The starting design was a nanobody that lay with CDR2 along a strand of its target, a PadR family transcriptional regulator from a Cytophagales bacterium, and CDR3 beside a helix. All structures here were computed, and every change in binding comes from a model's assessment of the predicted interface, with nothing measured.

Target: MSRRYQIGEFEEIIMLTVGILNTEAYGVAIKKEIEERLGRHVSMGALHTGLYRLEERGFLTSRLGEASNKRGGKPKRFFSVTAKGQEELKQVMDHRTALWRSIPNGVFQVIPTDL

Starting nanobody: QVQLVESGGGLVQAGGSLRLSCAASGFTSGMIIAHWYRQAPGKEREWVAAIIILNGDTHYADSVKGRFTISRDNAKNTVYLQMNSLKPEDTAVYYCNVEEAPEDEDEVDYWGQGTQVTVSA

A model of the two together, with the target as the first chain:
């Protein structure tokens, strides 16, 4: 049984951003992408807490990338949305889209957009 | 207070094995990634291996791949480096390094004091 509220709004944004970044979804890049696209500040601490909880619950997974000699050899940690996470995201987005599309014509001055 | 205590170093003949331990305590948010580094006399510190604490995914420097294995025991908050087929060029001080992301701050790393590994010909 799927629960609509298994993830919060910030967690949804993190997972979407991981998907947008594809193979380049590492912590600093995720933070930067959220801030650039949404104009909202994200601390690395809040982001890491969200990433940890999402991976712990099976919505994300992570892997270590190739080491770089220029940064002391420390590899970056890259994230991906799991099949479970993709299904949860689809469900959340489908519900929000259904609500948006149900707004009667003329109630808002902005025409609803397709997703 | 975050503390990292390495142990398990010593003198071993080439071809031998050692197991290093890094016991960690005092983390607020928990360990995220653990690393081993090493530094030979007169050389720059070099990265050796890493493990993601949550899922166990690992990565190794080419110079140690196939010979060294990083692992962890989350119940004991301890990270290990199993070193097999040791060579004289593995002689170095080995350091544990752990990344943590405190909830309200940027990422920080912590370093242990190091443990000496000496591999005799």
């Amino acid at each position: 049984m799927s629960r609509r509220y298994q993830i919060g709004e910030f967690e949804e944004i993190i997972m979407l951003t991981v998907g947008i970044l594809n193979t380049e979804a590492y912590g600093v890049a995720i933070k930067k992408e959220i801030e650039e696209r949404l104009g909202r500040h994200v601390s690395m601490g809040a982001l890491h807490t969200g990433l940890y909880r999402l991976e712990e619950r099976g919505f994300l997974t992570s892997r270590l990338g190739e080491a770089s000699n220029k940064r002391g050899g420390k590899p970056k940690r890259f994230f991906s949305v799991t099949a479970k996470g993709q299904e949860e995201l689809k469900q959340v987005m489908d519900h929000r889209t259904a609500l948006w599309r149900s707004i009667p014509n003329g109630v808002f001055q902005v025409i609803p957009t397709d997703l | 207070q975050v503390q990292l205590v390495e142990s398990g170093g010593g003198l071993v003949q080439a071809g031998g094995s050692l197991r290093l331990s890094c016991a960690a305590s005092g983390f607020t948010s928990g360990m995220i990634i653990a690393h081993w580094y090493r530094q030979a006399p007169g050389k720059e510190r070099e990265w050796v291996a890493a493990i993601i604490i949550l899922n166990g995914d690992t990565h190794y420097a080419d110079s140690v791949k196939g010979r060294f294995t990083i692992s962890r025991d989350n119940a004991k908050n301890t990270v290990y480096l199993q070193m097999n087929s040791l060579k004289p060029e593995d002689t170095a001080v080995y350091y544990c390094n752990v990344e943590e992301a405190p909830e309200d701050e940027d990422e920080v790393d912590y370093w242990g004091q190091g443990t000496q590994v000496t591999v005799s010909a």

Residues are numbered sequentially along each chain, not by an antibody scheme. Binder I52, N55, D57 and H59 lined target S62–G65, while binder L54 rested against target Y52 and E55. Binder W47 and A50 met the target loop around P75, and binder E99 and D109 formed salt bridges with target K74. Binder I32, A101 and E107 surrounded target H48, and binder I33 touched target R77.

The first candidate, E103→P, left predicted affinity about the same. This CDR3 glutamate had only brushed target S43 and G45, and proline made no lasting contact, so there was apparently little to lose. The starting design remained the parent, the best design so far and the base for the next mutation.

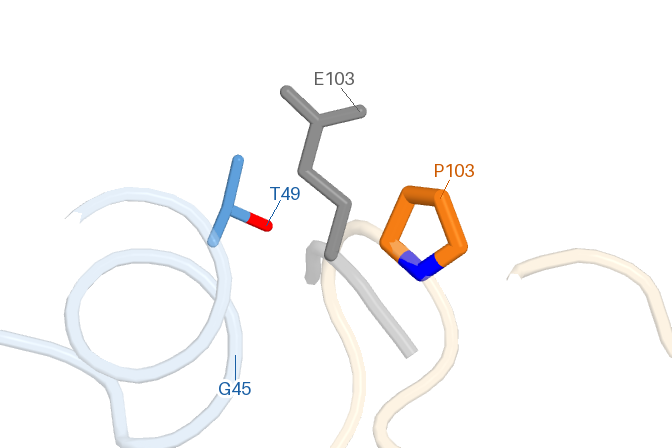
E103→P near target G45 and T49, with the old side chain gray, the new one orange and target residues blue. These views use one predicted model apiece and draw its polar contacts as dashes; a bond that most other predictions lack is treated as absent in the text.

With D57→E, predicted affinity fell. Both acids lay against target R63, but only aspartate hydrogen-bonded to the backbone of target L64. The extra methylene probably carried the carboxylate past that partner.

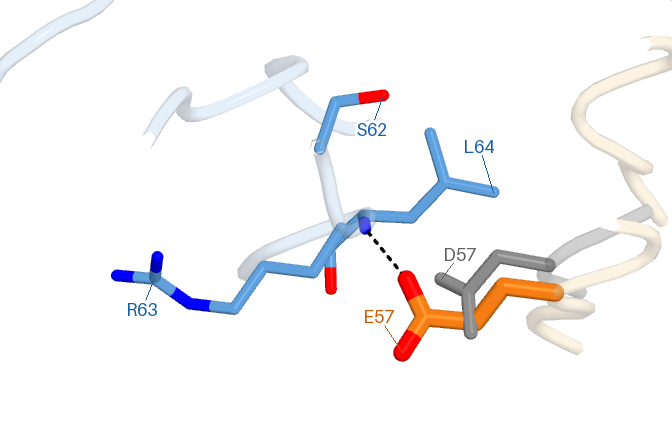
D57→E beside target S62, R63 and L64.

H59→Y + N97→G lowered predicted affinity. Tyrosine traded histidine's hydrogen bond to the target G65 backbone for one to the L64 backbone, and glycine gave up a faint contact with target K74. The pose shifted, separating binder A50 from target P75 and binder I52 from target R77. The larger ring may have displaced CDR2, although neither mutation was tested alone.

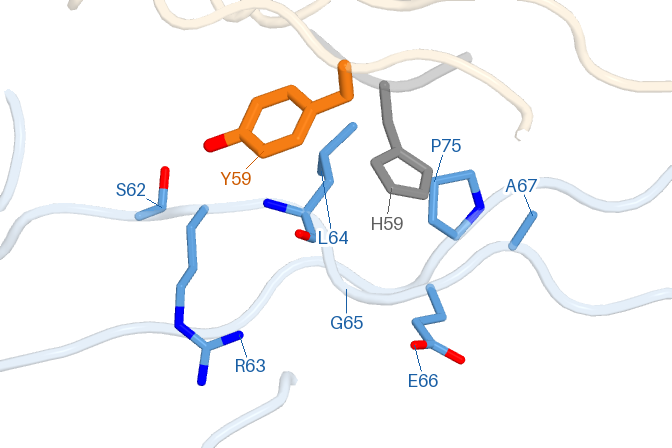
H59→Y along target S62–A67 and P75.

I33→S + L54→S sent predicted affinity sharply down, and the complex could not be modelled reliably. Isoleucine had contacted target R77, and leucine target Y52 and E55. Small, polar serines presumably could not replace that nonpolar surface.

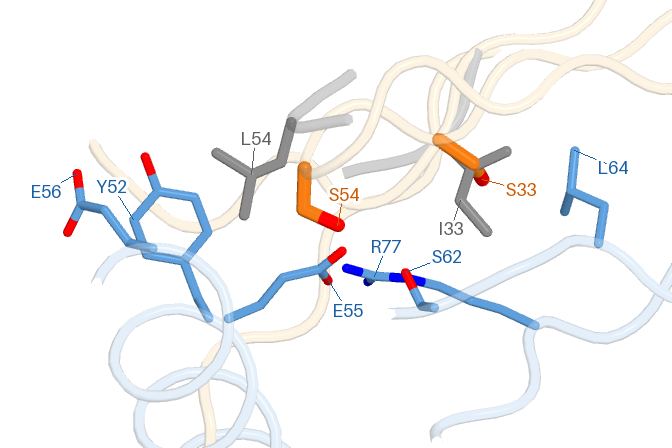
L54→S and I33→S laid onto the parent's pose, near target Y52, E55 and R77.

For D57→Q + E103→S + D109→E, predicted affinity dropped. Binder E109 kept the salt bridge to target K74, and S103 only grazed target T49. Glutamine at 57 lost the hydrogen bond to the target L64 backbone, as glutamate had, again suggesting that length mattered there.

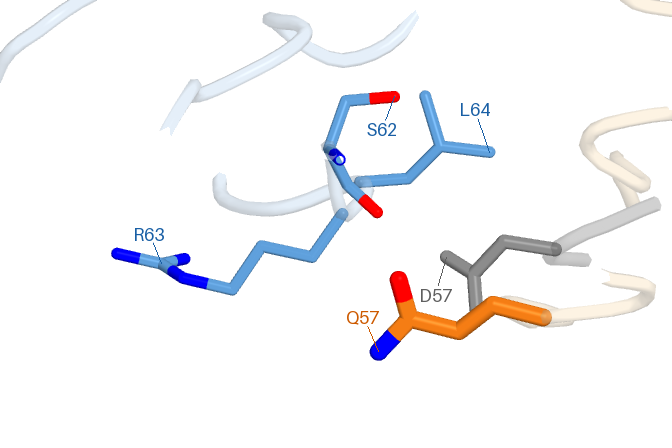
D57→Q beside target S62, R63 and L64.

I32→R + N55→T + D57→S produced a large fall in predicted affinity, with no dependable binding geometry. The replaced residues had supplied a contact with target H48 and hydrogen bonds to target E55, S62 and L64. Disturbing the CDR2 bonds while placing a positive charge near target R77 could explain the result, but these effects were not separable.

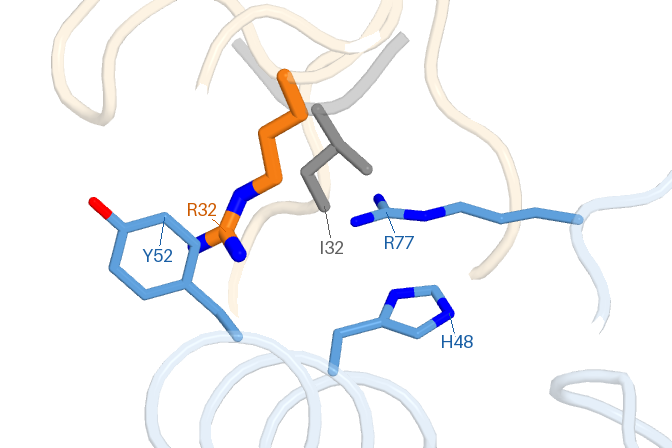
I32→R near target H48, Y52 and R77.

L54→R + A101→Y raised predicted affinity, and this candidate became the parent. Tyrosine offered target H48 a broader surface than alanine had, while binder I32 moved from that histidine to target Y52. Arginine left Y52 to lie against target E55 and E56, and neighboring binder N55 lost its hydrogen bonds to the side chains of target E55 and S62. This comparison alone could not assign the gain to either mutation.

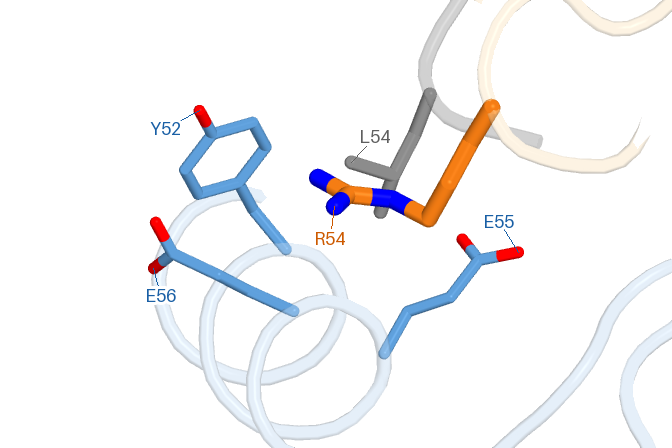
L54→R beside target Y52, E55 and E56.

After I32→D, predicted affinity fell. Aspartate formed a salt bridge with target R77 but abandoned target Y52, and binder Y101 shifted from target H48 to Y52. The new ion pair apparently did not make up for the nonpolar contact and the rearrangement around it.

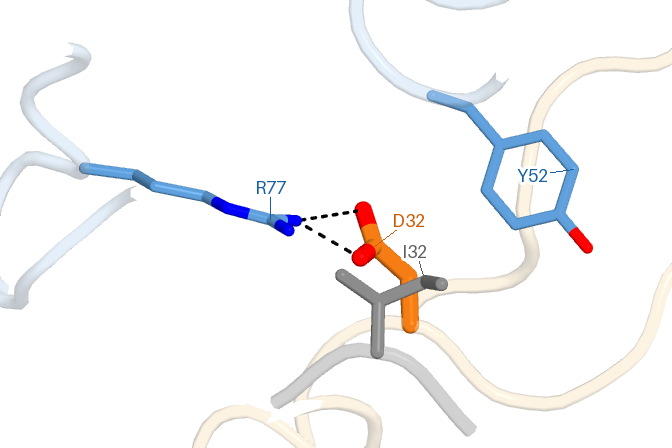
I32→D with target Y52 and R77.

I32→Y + D109→T cut predicted affinity steeply and left the binder's placement uncertain. Threonine could not preserve the salt bridge to target K74, and tyrosine may have been too bulky for isoleucine's place against target Y52. Either might have been responsible.

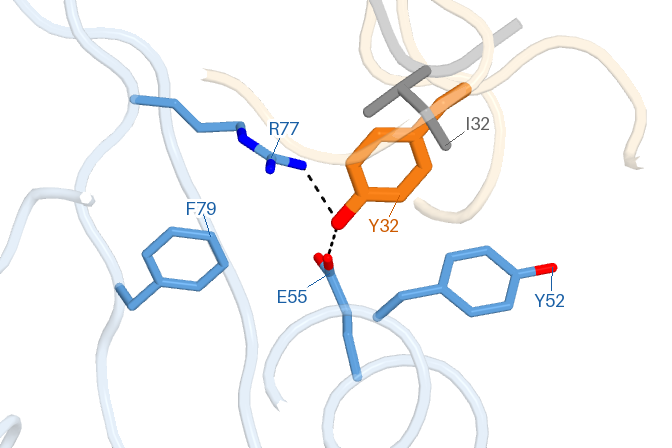
I32→Y among target Y52, E55, R77 and F79.

The single mutation H35→P caused predicted affinity to plunge, and no reliable complex emerged. Histidine had rested against target K74. Proline also lacks a backbone amide hydrogen, so it may have disrupted the nanobody strand supporting this face.

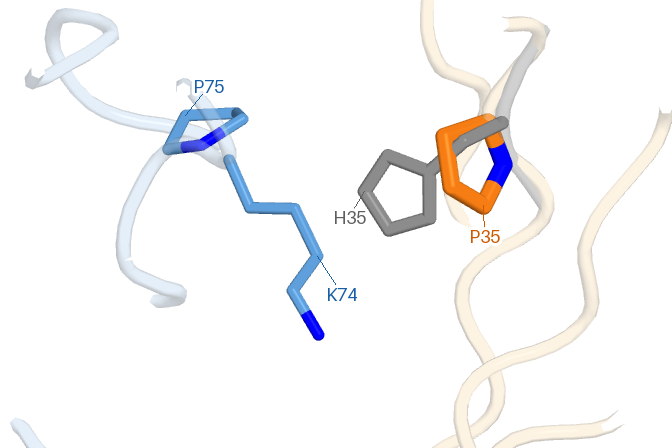
H35→P laid onto the parent's pose, beside target K74 and P75.

With I51→W + I52→K, predicted affinity fell far, again without a trustworthy pose. Binder I51 had scarcely reached target L64, whereas I52 had nestled among target S62, R63, L64 and R77. Lysine would bring a positive charge close to those arginines, and tryptophan might crowd the nanobody's own core.

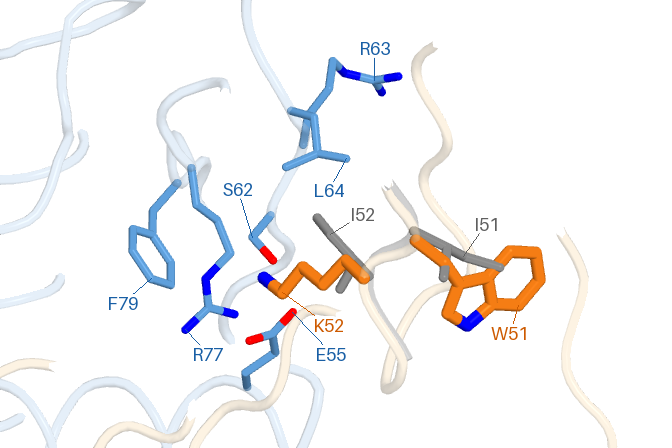
I52→K and I51→W laid onto the parent's pose, near target S62–L64 and R77.

The reversion R54→L increased predicted affinity and was carried forward. Leucine regained target Y52, and binder N55 recovered its hydrogen bonds to target E55 and S62. Despite the nearby target glutamates, this site seemed to suit leucine better than arginine. The new parent differed from the start only by A101→Y, which identified the tyrosine as the source of the earlier predicted gain.

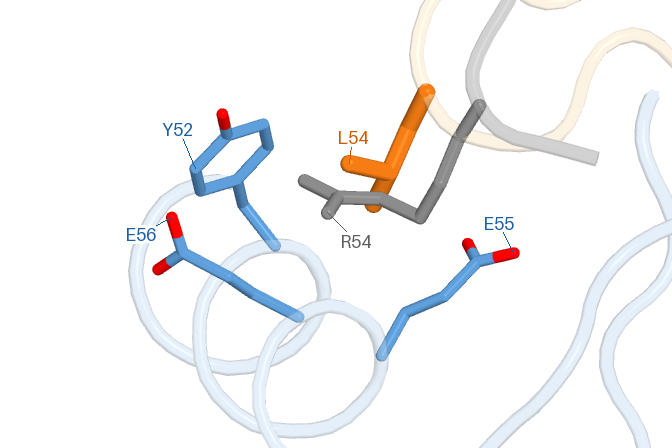
R54→L beside target Y52, E55 and E56.

N97→S + Y101→G brought a steep decline in predicted affinity. Serine lost the hydrogen bond that asparagine now made to target K74, and glycine left target H48 without its aromatic partner. Binder framework residue Y37 also lost touch with target G72 and K74. The result fitted an important role for Y101, though N97→S may have contributed.

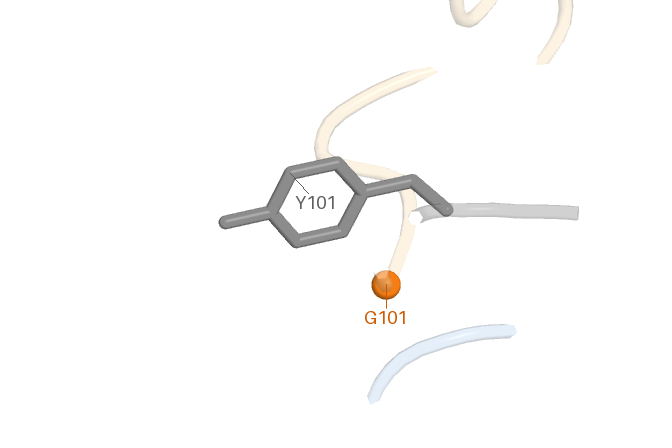
Y101→G, with the parent binder laid onto the new pose.

Under P102→L + E103→Q, predicted affinity dropped sharply. In this parent, binder P102 lay against target H48 and hydrogen-bonded to it through its own backbone, while E103 bonded to the backbone of target G27 and V28. The replacements only skimmed target G45 and T49. Position 103, dispensable at the start, now appeared to help anchor CDR3, perhaps with proline holding the loop in shape.

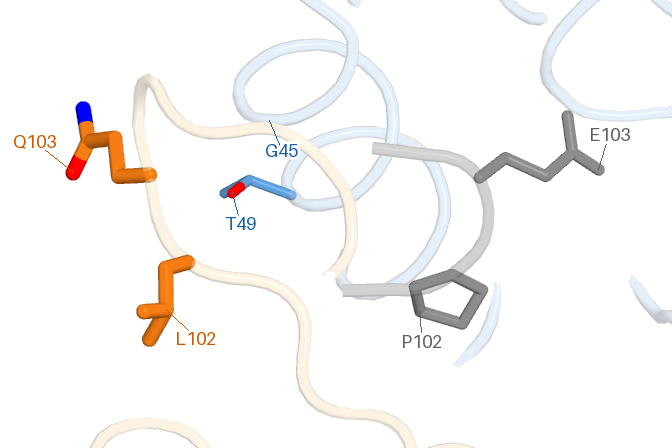
E103→Q and P102→L near target G45 and T49, with the parent binder laid onto the new pose.

L54→G + E103→P + D104→G lowered predicted affinity by a wide margin. None of the new residues held a contact, where the old ones had engaged target Y52 and E55, G27 and V28, and M44, respectively. Losing support in CDR2 and CDR3 together probably explained the size of the fall.

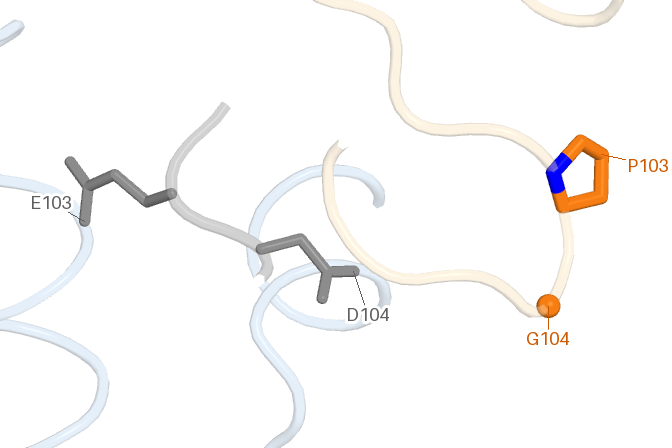
E103→P and D104→G, with the parent binder laid onto the new pose.

With G30→R + H59→S + V108→P, predicted affinity rose, giving a new parent. Arginine added a contact with target Y52, whose aromatic ring could suit a long, cationic side chain. Serine touched less of the target loop than histidine but kept the contact with target L64 and the hydrogen bond to the G65 backbone. Position 108 had no lasting target contact before or after, so any effect of proline was presumably indirect. No candidate separated these contributions.

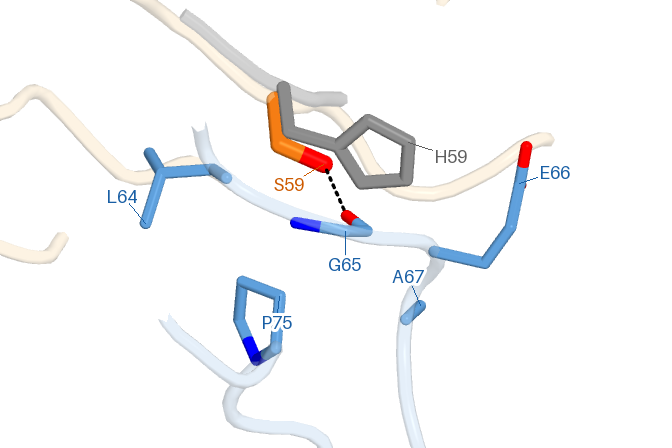
H59→S beside target L64–A67 and P75.

I32→M made no appreciable difference to predicted affinity, and isoleucine was retained. Methionine lay against target Y52 just as isoleucine had, suggesting that a medium-sized nonpolar side chain was enough.

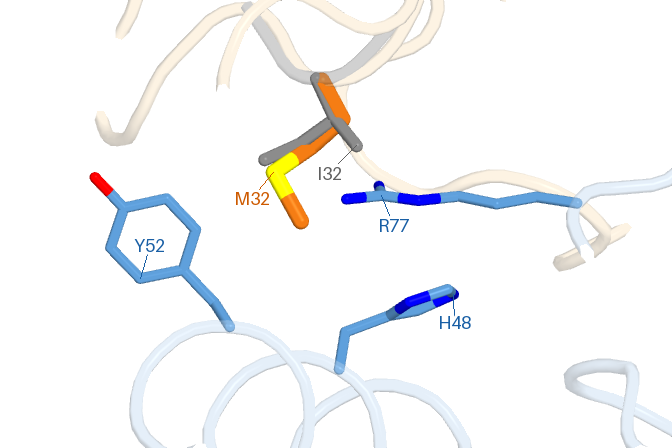
I32→M near target H48, Y52 and R77.

I51→L + D104→L + D109→E reduced predicted affinity. The mutated positions kept their respective contacts with target L64, M44 and K74, so those did not explain the fall. Binder E103, however, lost its hydrogen bonds to the target G27 and V28 backbone and moved toward target M44, H48 and L51, possibly because the neighboring leucine reshaped CDR3.

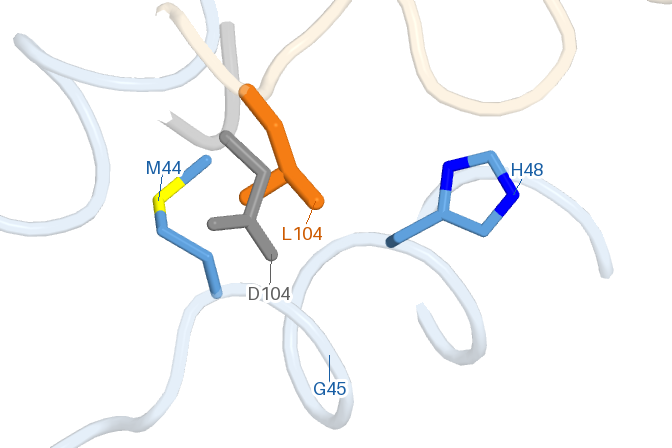
D104→L near target M44, G45 and H48.

The best design overall carried G30→R + H59→S + A101→Y + V108→P. Its predicted affinity was far above that of the start, and its interface was modelled with confidence.

Final nanobody: QVQLVESGGGLVQAGGSLRLSCAASGFTSRMIIAHWYRQAPGKEREWVAAIIILNGDTSYADSVKGRFTISRDNAKNTVYLQMNSLKPEDTAVYYCNVEEYPEDEDEPDYWGQGTQVTVSA

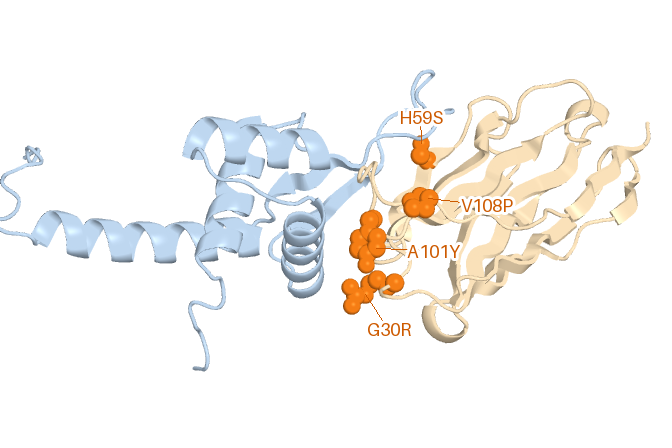
The final complex, with the target pale blue, the binder pale orange and side chains that differ from the start as orange spheres.

Against this target, the predictions favored a CDR2 closely fitted to the strand, with nonpolar I52 at target L64 and R77, N55 bonding to target E55 and S62, and short D57 reaching the L64 backbone. At binder position 59, serine and histidine both supplied the bond to target G65. Around target Y52 they favored leucine at binder position 54 and isoleucine or methionine at 32, with R30 a plausible addition, while binder I33 covered target R77. In CDR3 the clearest predicted gain came from aromatic Y101 at target H48, accompanied by P102 and by E103 at the target G27 and V28 backbone. The target's K74–P75 loop rested on binder H35, Y37, W47 and A50, with acidic D109 paired to the lysine.

The predictions argued against proline at binder position 35, a longer side chain at 57, aspartate at 32 and arginine at 54. Less certainly, because the mutations came in combinations, they disfavored lysine at 52, arginine or tyrosine at 32, tyrosine at 59, small residues at 33, 54 or 101, and changes at 102–104 once E103 was anchored. Adding a charge opposite to one on the target did not improve predicted affinity where it cost a nonpolar contact with target Y52.